User: I have a 76-residue minibinder designed against the RNA-binding protein KhpA from Chlamydiota.

Target sequence: MKEFIAYIIKNIVDSPEEVNVQVIDNQKETTVEVRVSANDVAKVVGRQGRTIRSLRIIVGAIGARFNCRVRVEVL

Starting binder: SLKEEVREFFEEFTEDPEEVDELIEEFKKAETLDEMQQFFMEKTDEKKEELGLGKDEVVDLIDKIIAAFAFYLVFQ

The predicted pose of the binder on its target:
């Protein structure tokens, strides 16, 4: 999952070398933490929040397939 | 609910229903999540190269492939 999310983010941002994706797993919930250059935060959010919405949708769908609650945070 | 959110998002990307249907069928052929994710990345790279997409077009492409992938995962 981490590599897949990083692939997506790197295609969206202007500074792919600044992209860091961490997966923090606990017994009840997995959190995907996305770090990008400050100048790229708006690109990850996207127009009217559509891009961050799509990320949350795919991460949530993968989690549901594996009975794992997964959330995304952009830092 | 997740199913409701996925359906609503999927409906935003039905301007090319034949392409989305083909994507769903390709995801069905994968046996593992790793294979599905690999297909996603390969398809994205293929379209970027084939069409010479700019940044905004790549975002739109990625969102469309996400819609097909999420729909398959949730409704299959």
């Amino acid at each position: 999952m981490k590599e897949f999310i990083a692939y997506i983010i790197k295609n969206i941002v202007d500074s792919p070398e600044e992209v860091n994706v961490q997966v923090i797993d606990n017994q009840k919930e997995t959190t995907v933490e996305v770090r990008v250059s400050a100048n790229d935060v708006a690109k990850v959010v996207g127009r009217q929040g559509r891009t961050i919405r799509s990320l949350r949708i795919i991460v949530g769908a993968i989690g549901a397939r594996f009975n794992c609650r997964v959330r995304v945070e952009v830092l | 609910s997740l199913k409701e959110e996925v359906r609503e998002f999927f409906e935003e990307f039905t301007e090319d229903p034949e392409e989305v249907d083909e994507l769903i069928e390709e995801f069905k052929k994968a046996e593992t999540l790793d294979e599905m994710q690999q297909f996603f990345m390969e398809k994205t790279d293929e379209k970027k190269e084939e069409l010479g997409l700019g940044k905004d077009e790549v975002v739109d492409l990625i969102d469309k492939i996400i819609a097909a992938f999420a729909f398959y995962l949730v409704f299959q």

How does it sit?

Expert: Binder helices 3 and 4 cover a largely hydrophobic face of the target that includes Phe4, Tyr7, Ile8, Ile58 and Ile62. Helix 1 lies along target Arg50, Arg53 and Ile57. Nothing here is measured: the structures and all effects on binding are computed.

User: The first trial is Phe13→Glu in binder helix 1. What happens?

Expert: Phe13 starts out resting against target Arg50. The predicted effect is positive. Glu13 forms a salt bridge with that arginine, which probably favors an opposite charge over an aromatic ring. Elsewhere, binder Val58 and Tyr72 pick up contacts with target Asn11 and Arg65, respectively. This design becomes the baseline, the running best on which trials are built and judged.

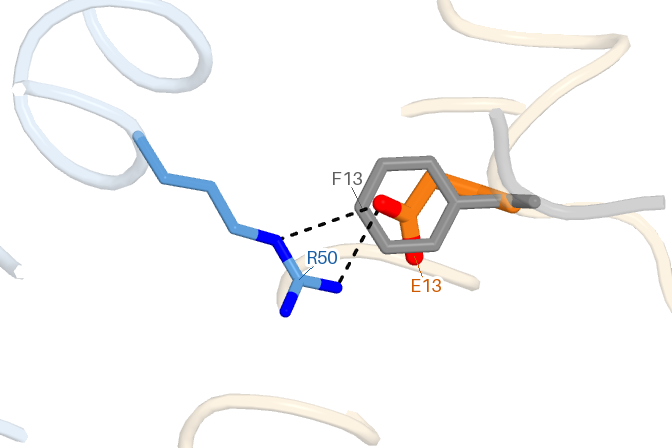
Phe13→Glu beside target Arg50, with the old side chain gray, the new one orange and target residues blue. Each close-up shows one of several predicted models, with close polar atoms joined by dashes; the text goes by what most predictions agree on, which may be fewer bonds.

User: What about Phe40→Val in helix 3?

Expert: Phe40 lies against target Phe4, Tyr7 and Ile8. With valine, the modelled interaction gets weaker. Of those three, Val40 reaches only Phe4, so it likely underfills this hydrophobic patch, despite new contacts elsewhere. Phe40 stays.

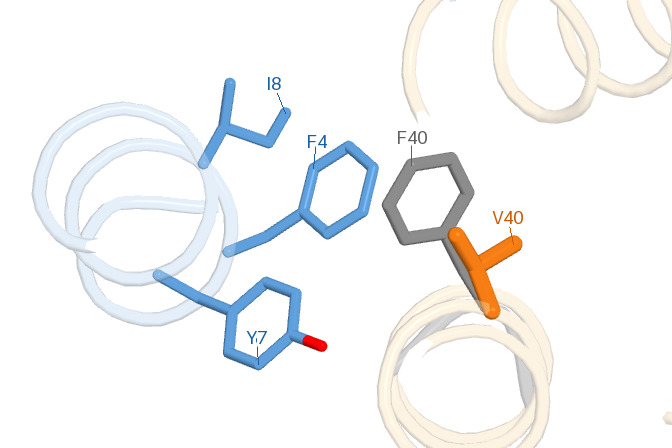
Phe40→Val with target Phe4, Tyr7 and Ile8.

User: And Tyr72→Phe in helix 4?

Expert: Tyr72 makes a backbone hydrogen bond to target Arg65. Predicted binding is about the same. Phenylalanine keeps that bond, which suggests the hydroxyl adds little. The baseline retains tyrosine.

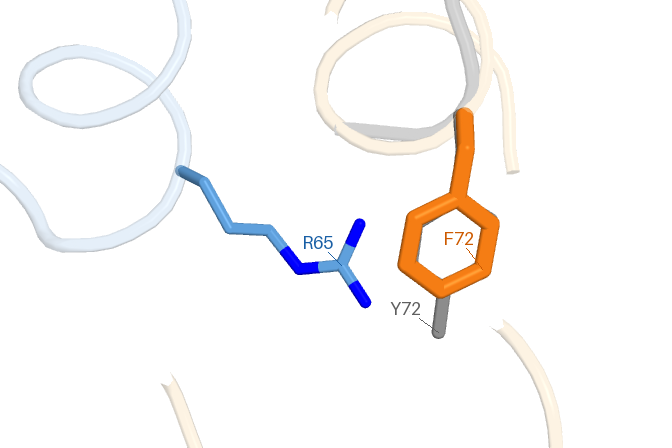
Tyr72→Phe next to target Arg65.

User: How do Leu33→Asn and Asp63→Asn fare together?

Expert: Leu33, in helix 3, touches target Ile62 and Phe66. Asp63, in helix 4, has a salt bridge to target Arg50 and a hydrogen bond to Ser54. The pair is predicted to impair binding greatly and is dropped. Asn33 keeps only Phe66, Asn63 keeps only Ser54, and backbone bonds to target Arg65 disappear. A polar amide at 33 may suit its hydrophobic neighbors poorly, but this trial cannot separate the changes.

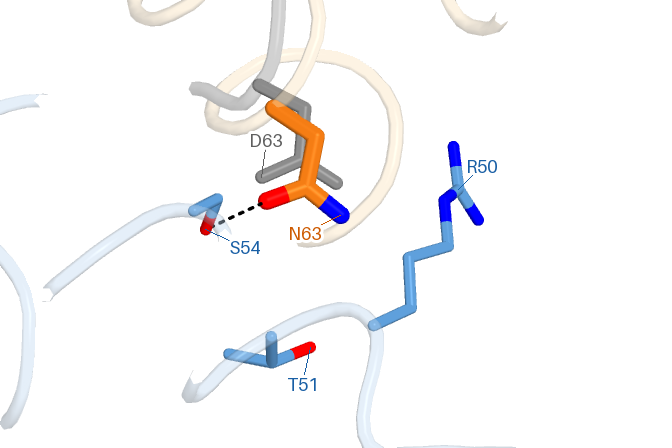
Asp63→Asn with target Arg50, Thr51 and Ser54.

User: What comes of Met41→Tyr with Ala70→Asn?

Expert: Met41, in helix 3, leans on target Tyr7 and makes a backbone hydrogen bond to it. Ala70, in helix 4, just grazes target Ile57, Ile58 and Ala61. Predicted binding is far weaker, so neither is kept. No reliable bound arrangement emerges, leaving no contacts to explain the result. Crowding by the larger side chains is one possibility.

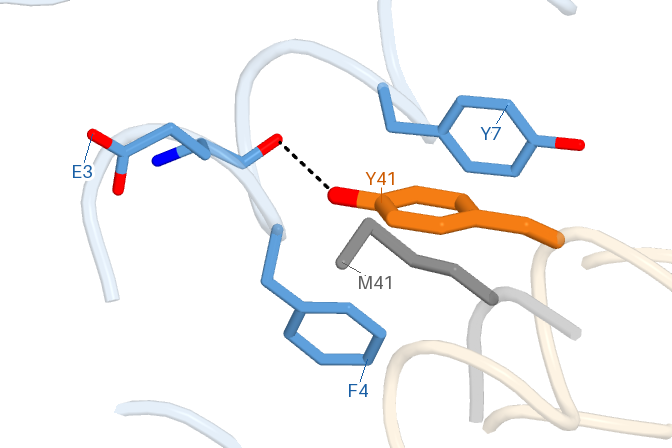
Met41→Tyr near target Glu3, Phe4 and Tyr7.

User: Suppose helix 1 takes Leu2→Tyr and Glu12→Gln.

Expert: Leu2 sits on target Gly60, and Glu12 forms a salt bridge with target Arg53. The predicted effect is negative, and the baseline holds. Tyr2 covers target Gly60 and Ala61 and hydrogen-bonds to the backbone of Ile57 and Ala61. Gln12 has only a hydrogen bond to Arg53, which now pairs with binder Glu5. Losing the charge at 12 may outweigh these gains, or the tyrosine may fit awkwardly.

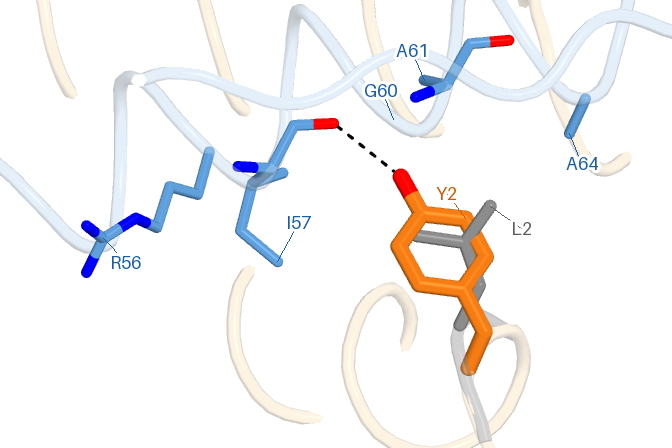
Leu2→Tyr with target Arg56, Ile57, Gly60, Ala61 and Ala64.

User: And Leu33→Val plus Lys48→Leu, both in helix 3?

Expert: Leu33 contacts target Ile62 and Phe66, while Lys48 hydrogen-bonds to target Asn11. The modelled interaction gets weaker, so both are discarded. Val33 keeps its partners and adds target Arg65, but Leu48 hardly reaches Asn11, and the binder's own Ile62 loses touch with it too. A looser hold on Asn11 is a plausible cause, though neither change is tested alone.

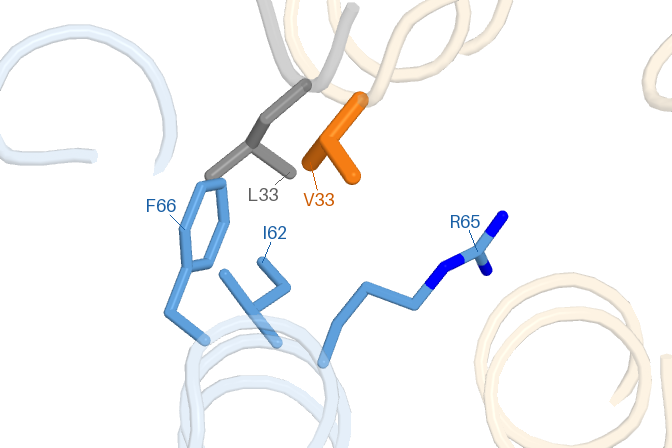
Leu33→Val with target Ile62, Arg65 and Phe66.

User: What do Phe9→Asn and Gln37→Glu do?

Expert: Phe9, in helix 1, lies across target Arg53, Ser54 and Ile57. Gln37, in helix 3, touches target Phe4. Together the changes are predicted to improve binding. Asn9 hydrogen-bonds to Arg53 and still touches Ile57, while Glu37 keeps Phe4 and adds a hydrogen bond to the backbone of target Met1. Binder Asp63 also gains a bond to target Thr51. The added polar contacts probably help, but the credit cannot be divided. Both changes join Glu13 in the baseline.

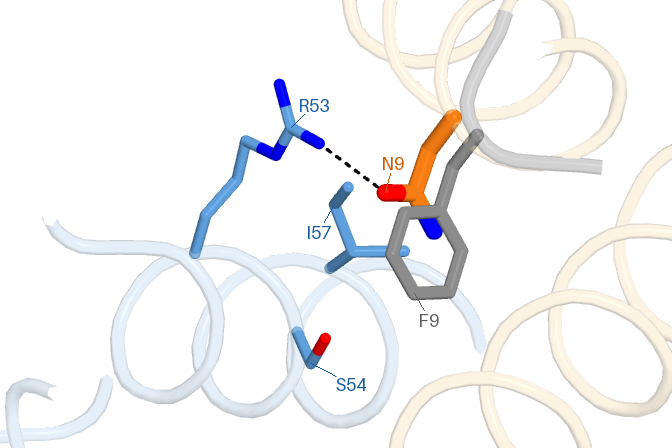
Phe9→Asn with target Arg53, Ser54 and Ile57.

User: How about Ile66→Tyr and Ala70→Ile in helix 4?

Expert: Ile66 rests on target Ser54 and Ile58, and Ala70 skims target Ile57, Ile58 and Ala61. The predicted effect is strongly negative, and the pair is rejected. The binder cannot be placed with confidence, so the cause is uncertain. Two bulkier residues a turn apart might hold the helix away from the target.

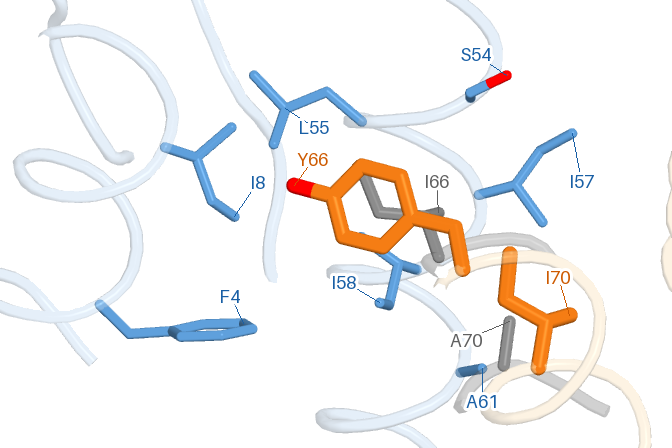
Ile66→Tyr and Ala70→Ile with target residues including Ser54, Ile57, Ile58 and Ala61.

User: And Asp60→Pro with Phe69→Leu, in the same helix?

Expert: Asp60 forms a salt bridge with target Arg50, and Phe69 touches target Phe4 and Ile58. The modelled interaction gets much weaker, leaving the baseline as it is. Pro60 has no lasting target contact, Leu69 keeps only Ile58, and binder Asp63 loses its bond to target Thr51. Lost charge, lost aromatic contact and proline's tendency to disturb helices could each contribute.

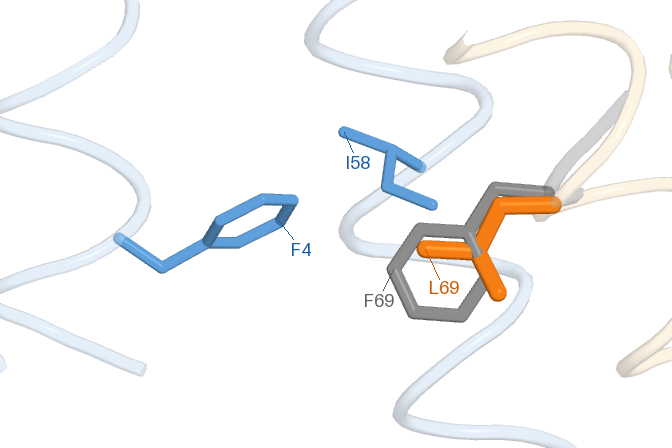
Phe69→Leu with target Phe4 and Ile58.

User: What does Glu13→Trp do alone?

Expert: Glu13 holds its salt bridge to target Arg50. Predicted binding is far weaker with tryptophan, which finds no stable partner on the target. Binder Asp63 again loses target Thr51. Since glutamate outperforms both aromatic residues here, charge seems to matter more than bulk. Glu13 stays.

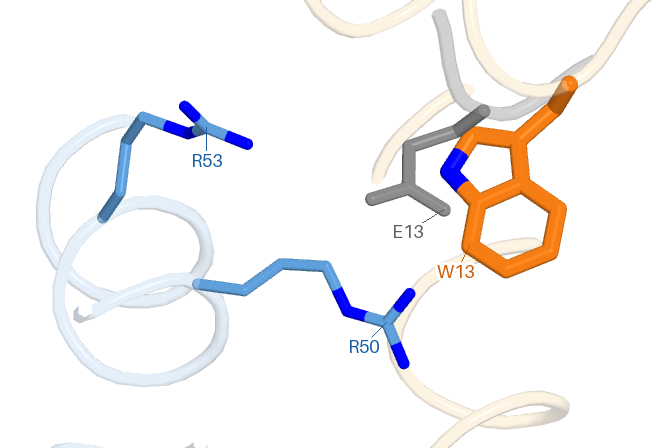
Glu13→Trp near target Arg50 and Arg53.

User: And Asp63→His?

Expert: Asp63 pairs with target Arg50 and hydrogen-bonds to Thr51 and Ser54. The predicted effect is roughly neutral, and aspartate is retained. His63 lies against Arg50 and Thr51 and keeps the Thr51 bond, while binder Lys64 no longer sits near the like-charged Arg50. That may offset the lost salt bridge. It also hints that losing this charge does not by itself explain the earlier asparagine pair.

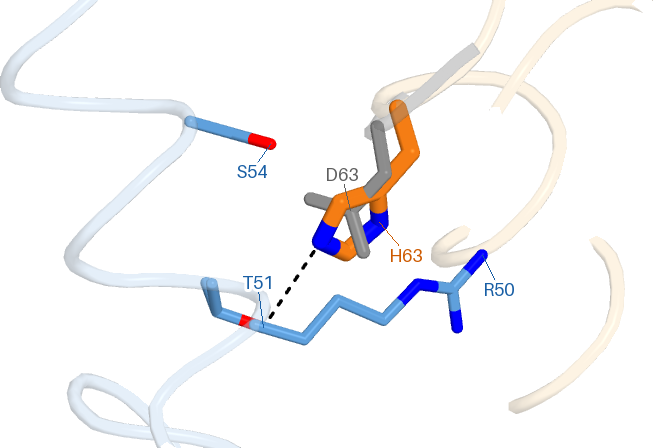
Asp63→His with target Arg50, Thr51 and Ser54.

User: What about Glu37→Asp together with Val58→Ile?

Expert: Glu37 bonds to the backbone of target Met1 and touches Phe4. Val58, in helix 4, meets target Asn11. These changes are predicted to impair binding severely and are not kept. Asp37 retains Phe4 but loses Met1, probably for lack of reach, and Ile58 only brushes Asn11. Binder Tyr72 also loses its backbone bond to target Arg65. Either change could be responsible, conservative as both look.

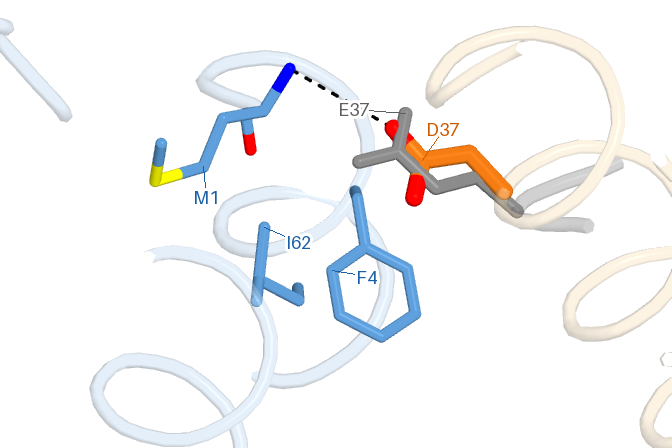
Glu37→Asp with target Met1, Phe4 and Ile62.

User: How does the trial of Asp45→Met and Val59→Ile go?

Expert: Asp45, in helix 3, touches and hydrogen-bonds to target Tyr7. Val59, in helix 4, contacts target Ile12. Predicted binding is much weaker, so the baseline stands. Met45 scarcely meets Tyr7, whereas Ile59 still contacts Ile12. The lost hydrogen bond is the more visible suspect, although extra bulk at 59 may also cost something.

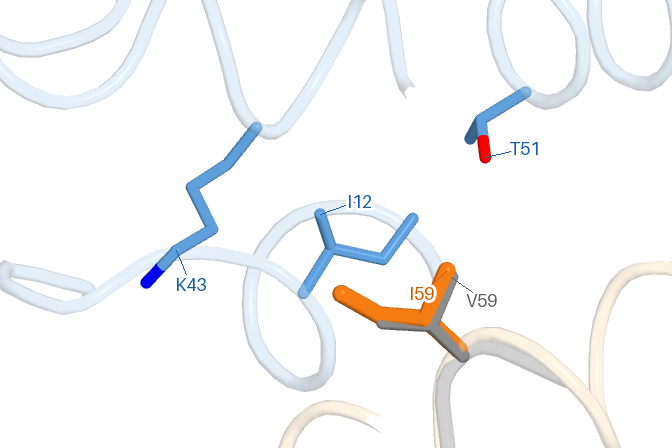
Val59→Ile with target Ile12, Lys43 and Thr51.

User: And Val74→Ile, near the end of helix 4?

Expert: Val74 rests against target Ala61. The modelled interaction is essentially unchanged. Isoleucine makes the same contact, so its extra carbon apparently finds nothing useful to do. Valine remains.

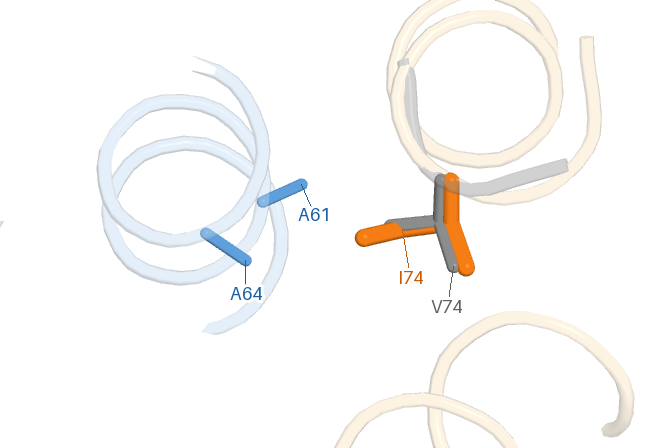
Val74→Ile beside target Ala61 and Ala64.

User: What follows from Glu5→Met and Lys55→Glu?

Expert: Glu5, in helix 1, has only marginal contact with target Ile57. Lys55, in helix 4, lies on target Ile12 and hydrogen-bonds to the backbone of Val13. The predicted effect is negative, and neither carries forward. Met5 is just as peripheral. Glu55 loses both contacts and gains a salt bridge to target Lys43, but sits near the acidic target Asp14. That repulsion and the lost contacts may outweigh the new bridge, though Met5 could contribute.

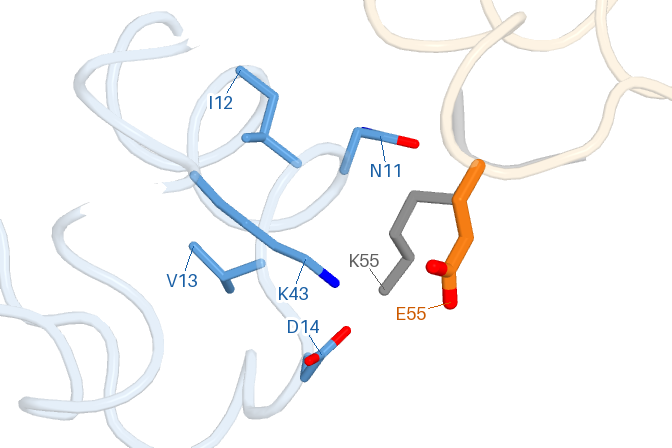
Lys55→Glu with target Asn11, Ile12, Val13, Asp14 and Lys43.

User: What about Glu37→Met by itself?

Expert: Glu37 has its bond to the target Met1 backbone and its contact with Phe4. Methionine is predicted to impair binding, so glutamate stays. Met37 touches target Met1, Phe4 and Ile62 without making that bond, while binder Leu33 loses target Ile62 and binder Tyr72 loses its backbone bond to target Arg65. As with aspartate, the result suggests a preference for a polar group that reaches Met1.

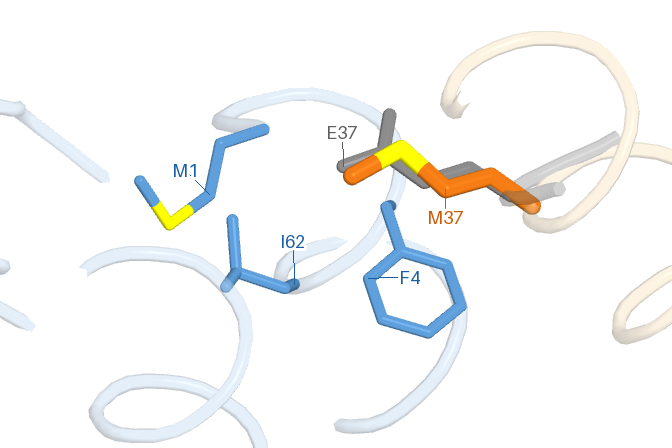
Glu37→Met with target Met1, Phe4 and Ile62.

User: And Phe69→Trp with Ala70→Leu?

Expert: Phe69 contacts target Phe4 and Ile58, while Ala70 lightly touches target Ile57, Ile58 and Ala61. The modelled interaction gets far weaker, and both are dropped. Trp69 keeps the same partners and Leu70 presses on Ile57 and Ile58, but binder Phe40 loses target Phe4 and binder Asn9 loses target Ile57. The combined bulk probably shifts the surrounding fit.

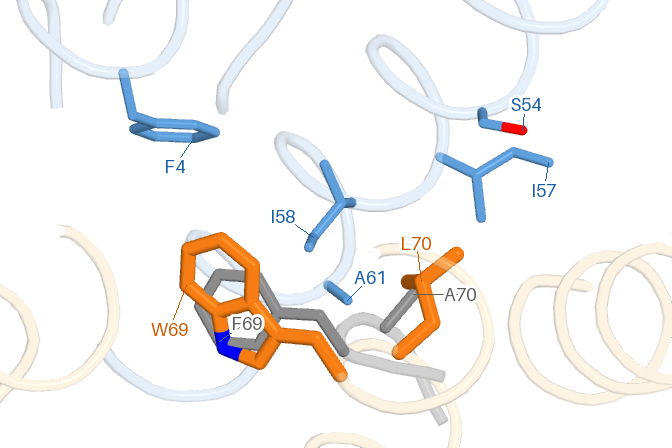
Phe69→Trp and Ala70→Leu with target Phe4, Ser54, Ile57, Ile58 and Ala61.

User: How do Met41→Val and Ile66→Tyr fare?

Expert: Met41 engages target Tyr7, and Ile66 sits on target Ser54 and Ile58. The predicted effect is sharply negative, and neither is adopted. There is no dependable complex from which to read contacts. Both trials containing Tyr66 end this way, which suggests the ring is too large, but each includes a second change.

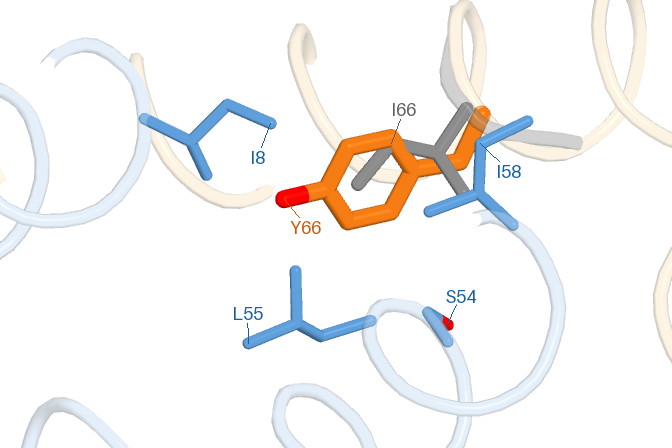
Ile66→Tyr with target Ile8, Ser54, Leu55 and Ile58.

User: Which design is best overall?

Expert: It is the one carrying Phe9→Asn, Phe13→Glu and Gln37→Glu. Its predicted binding is far stronger than the starting design's, and its interface is modelled with confidence.

Final binder: SLKEEVRENFEEETEDPEEVDELIEEFKKAETLDEMEQFFMEKTDEKKEELGLGKDEVVDLIDKIIAAFAFYLVFQ

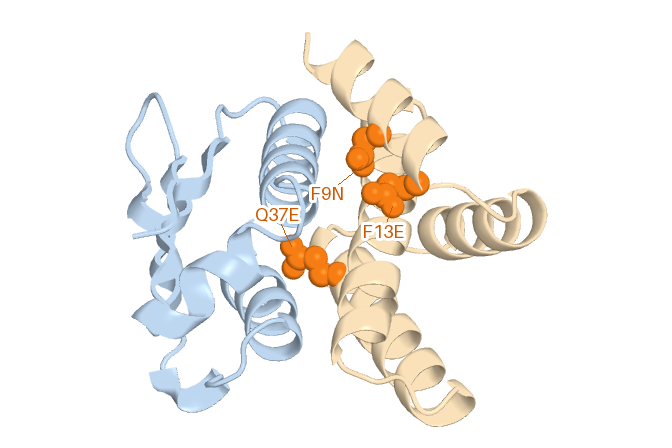
The whole final complex, with the target pale blue, the binder pale orange and the side chains that differ from the start as orange spheres.

User: So what does this target want from a binder?

Expert: The predictions favor a closely fitted hydrophobic center bordered by specific polar contacts. In the center, binder Phe40 covers target Phe4, Tyr7 and Ile8 better than valine does. Paired trials also support keeping binder Leu33, Met41, Ile66, Phe69 and the small Ala70, though they do not isolate each one's share.

At the border, the clearest preference is for an acid at binder position 13, facing target Arg50. Glu37, reaching the target Met1 backbone, is favored along with Asn9 beside target Arg53. More tentatively, the predictions favor keeping binder Glu12 and Asp60 for those arginines, Asp45 for target Tyr7, Lys48 for target Asn11 and Lys55 for the loop at target Val13. Binder positions 63, 72 and 74 tolerate histidine, phenylalanine and isoleucine, respectively, without gain.

The predictions favor avoiding aromatic residues at binder position 13, a small side chain at 40, extra bulk at 66 and 70, an acid near target Asp14, and hydrophobic replacements that give up hydrogen bonds at the border.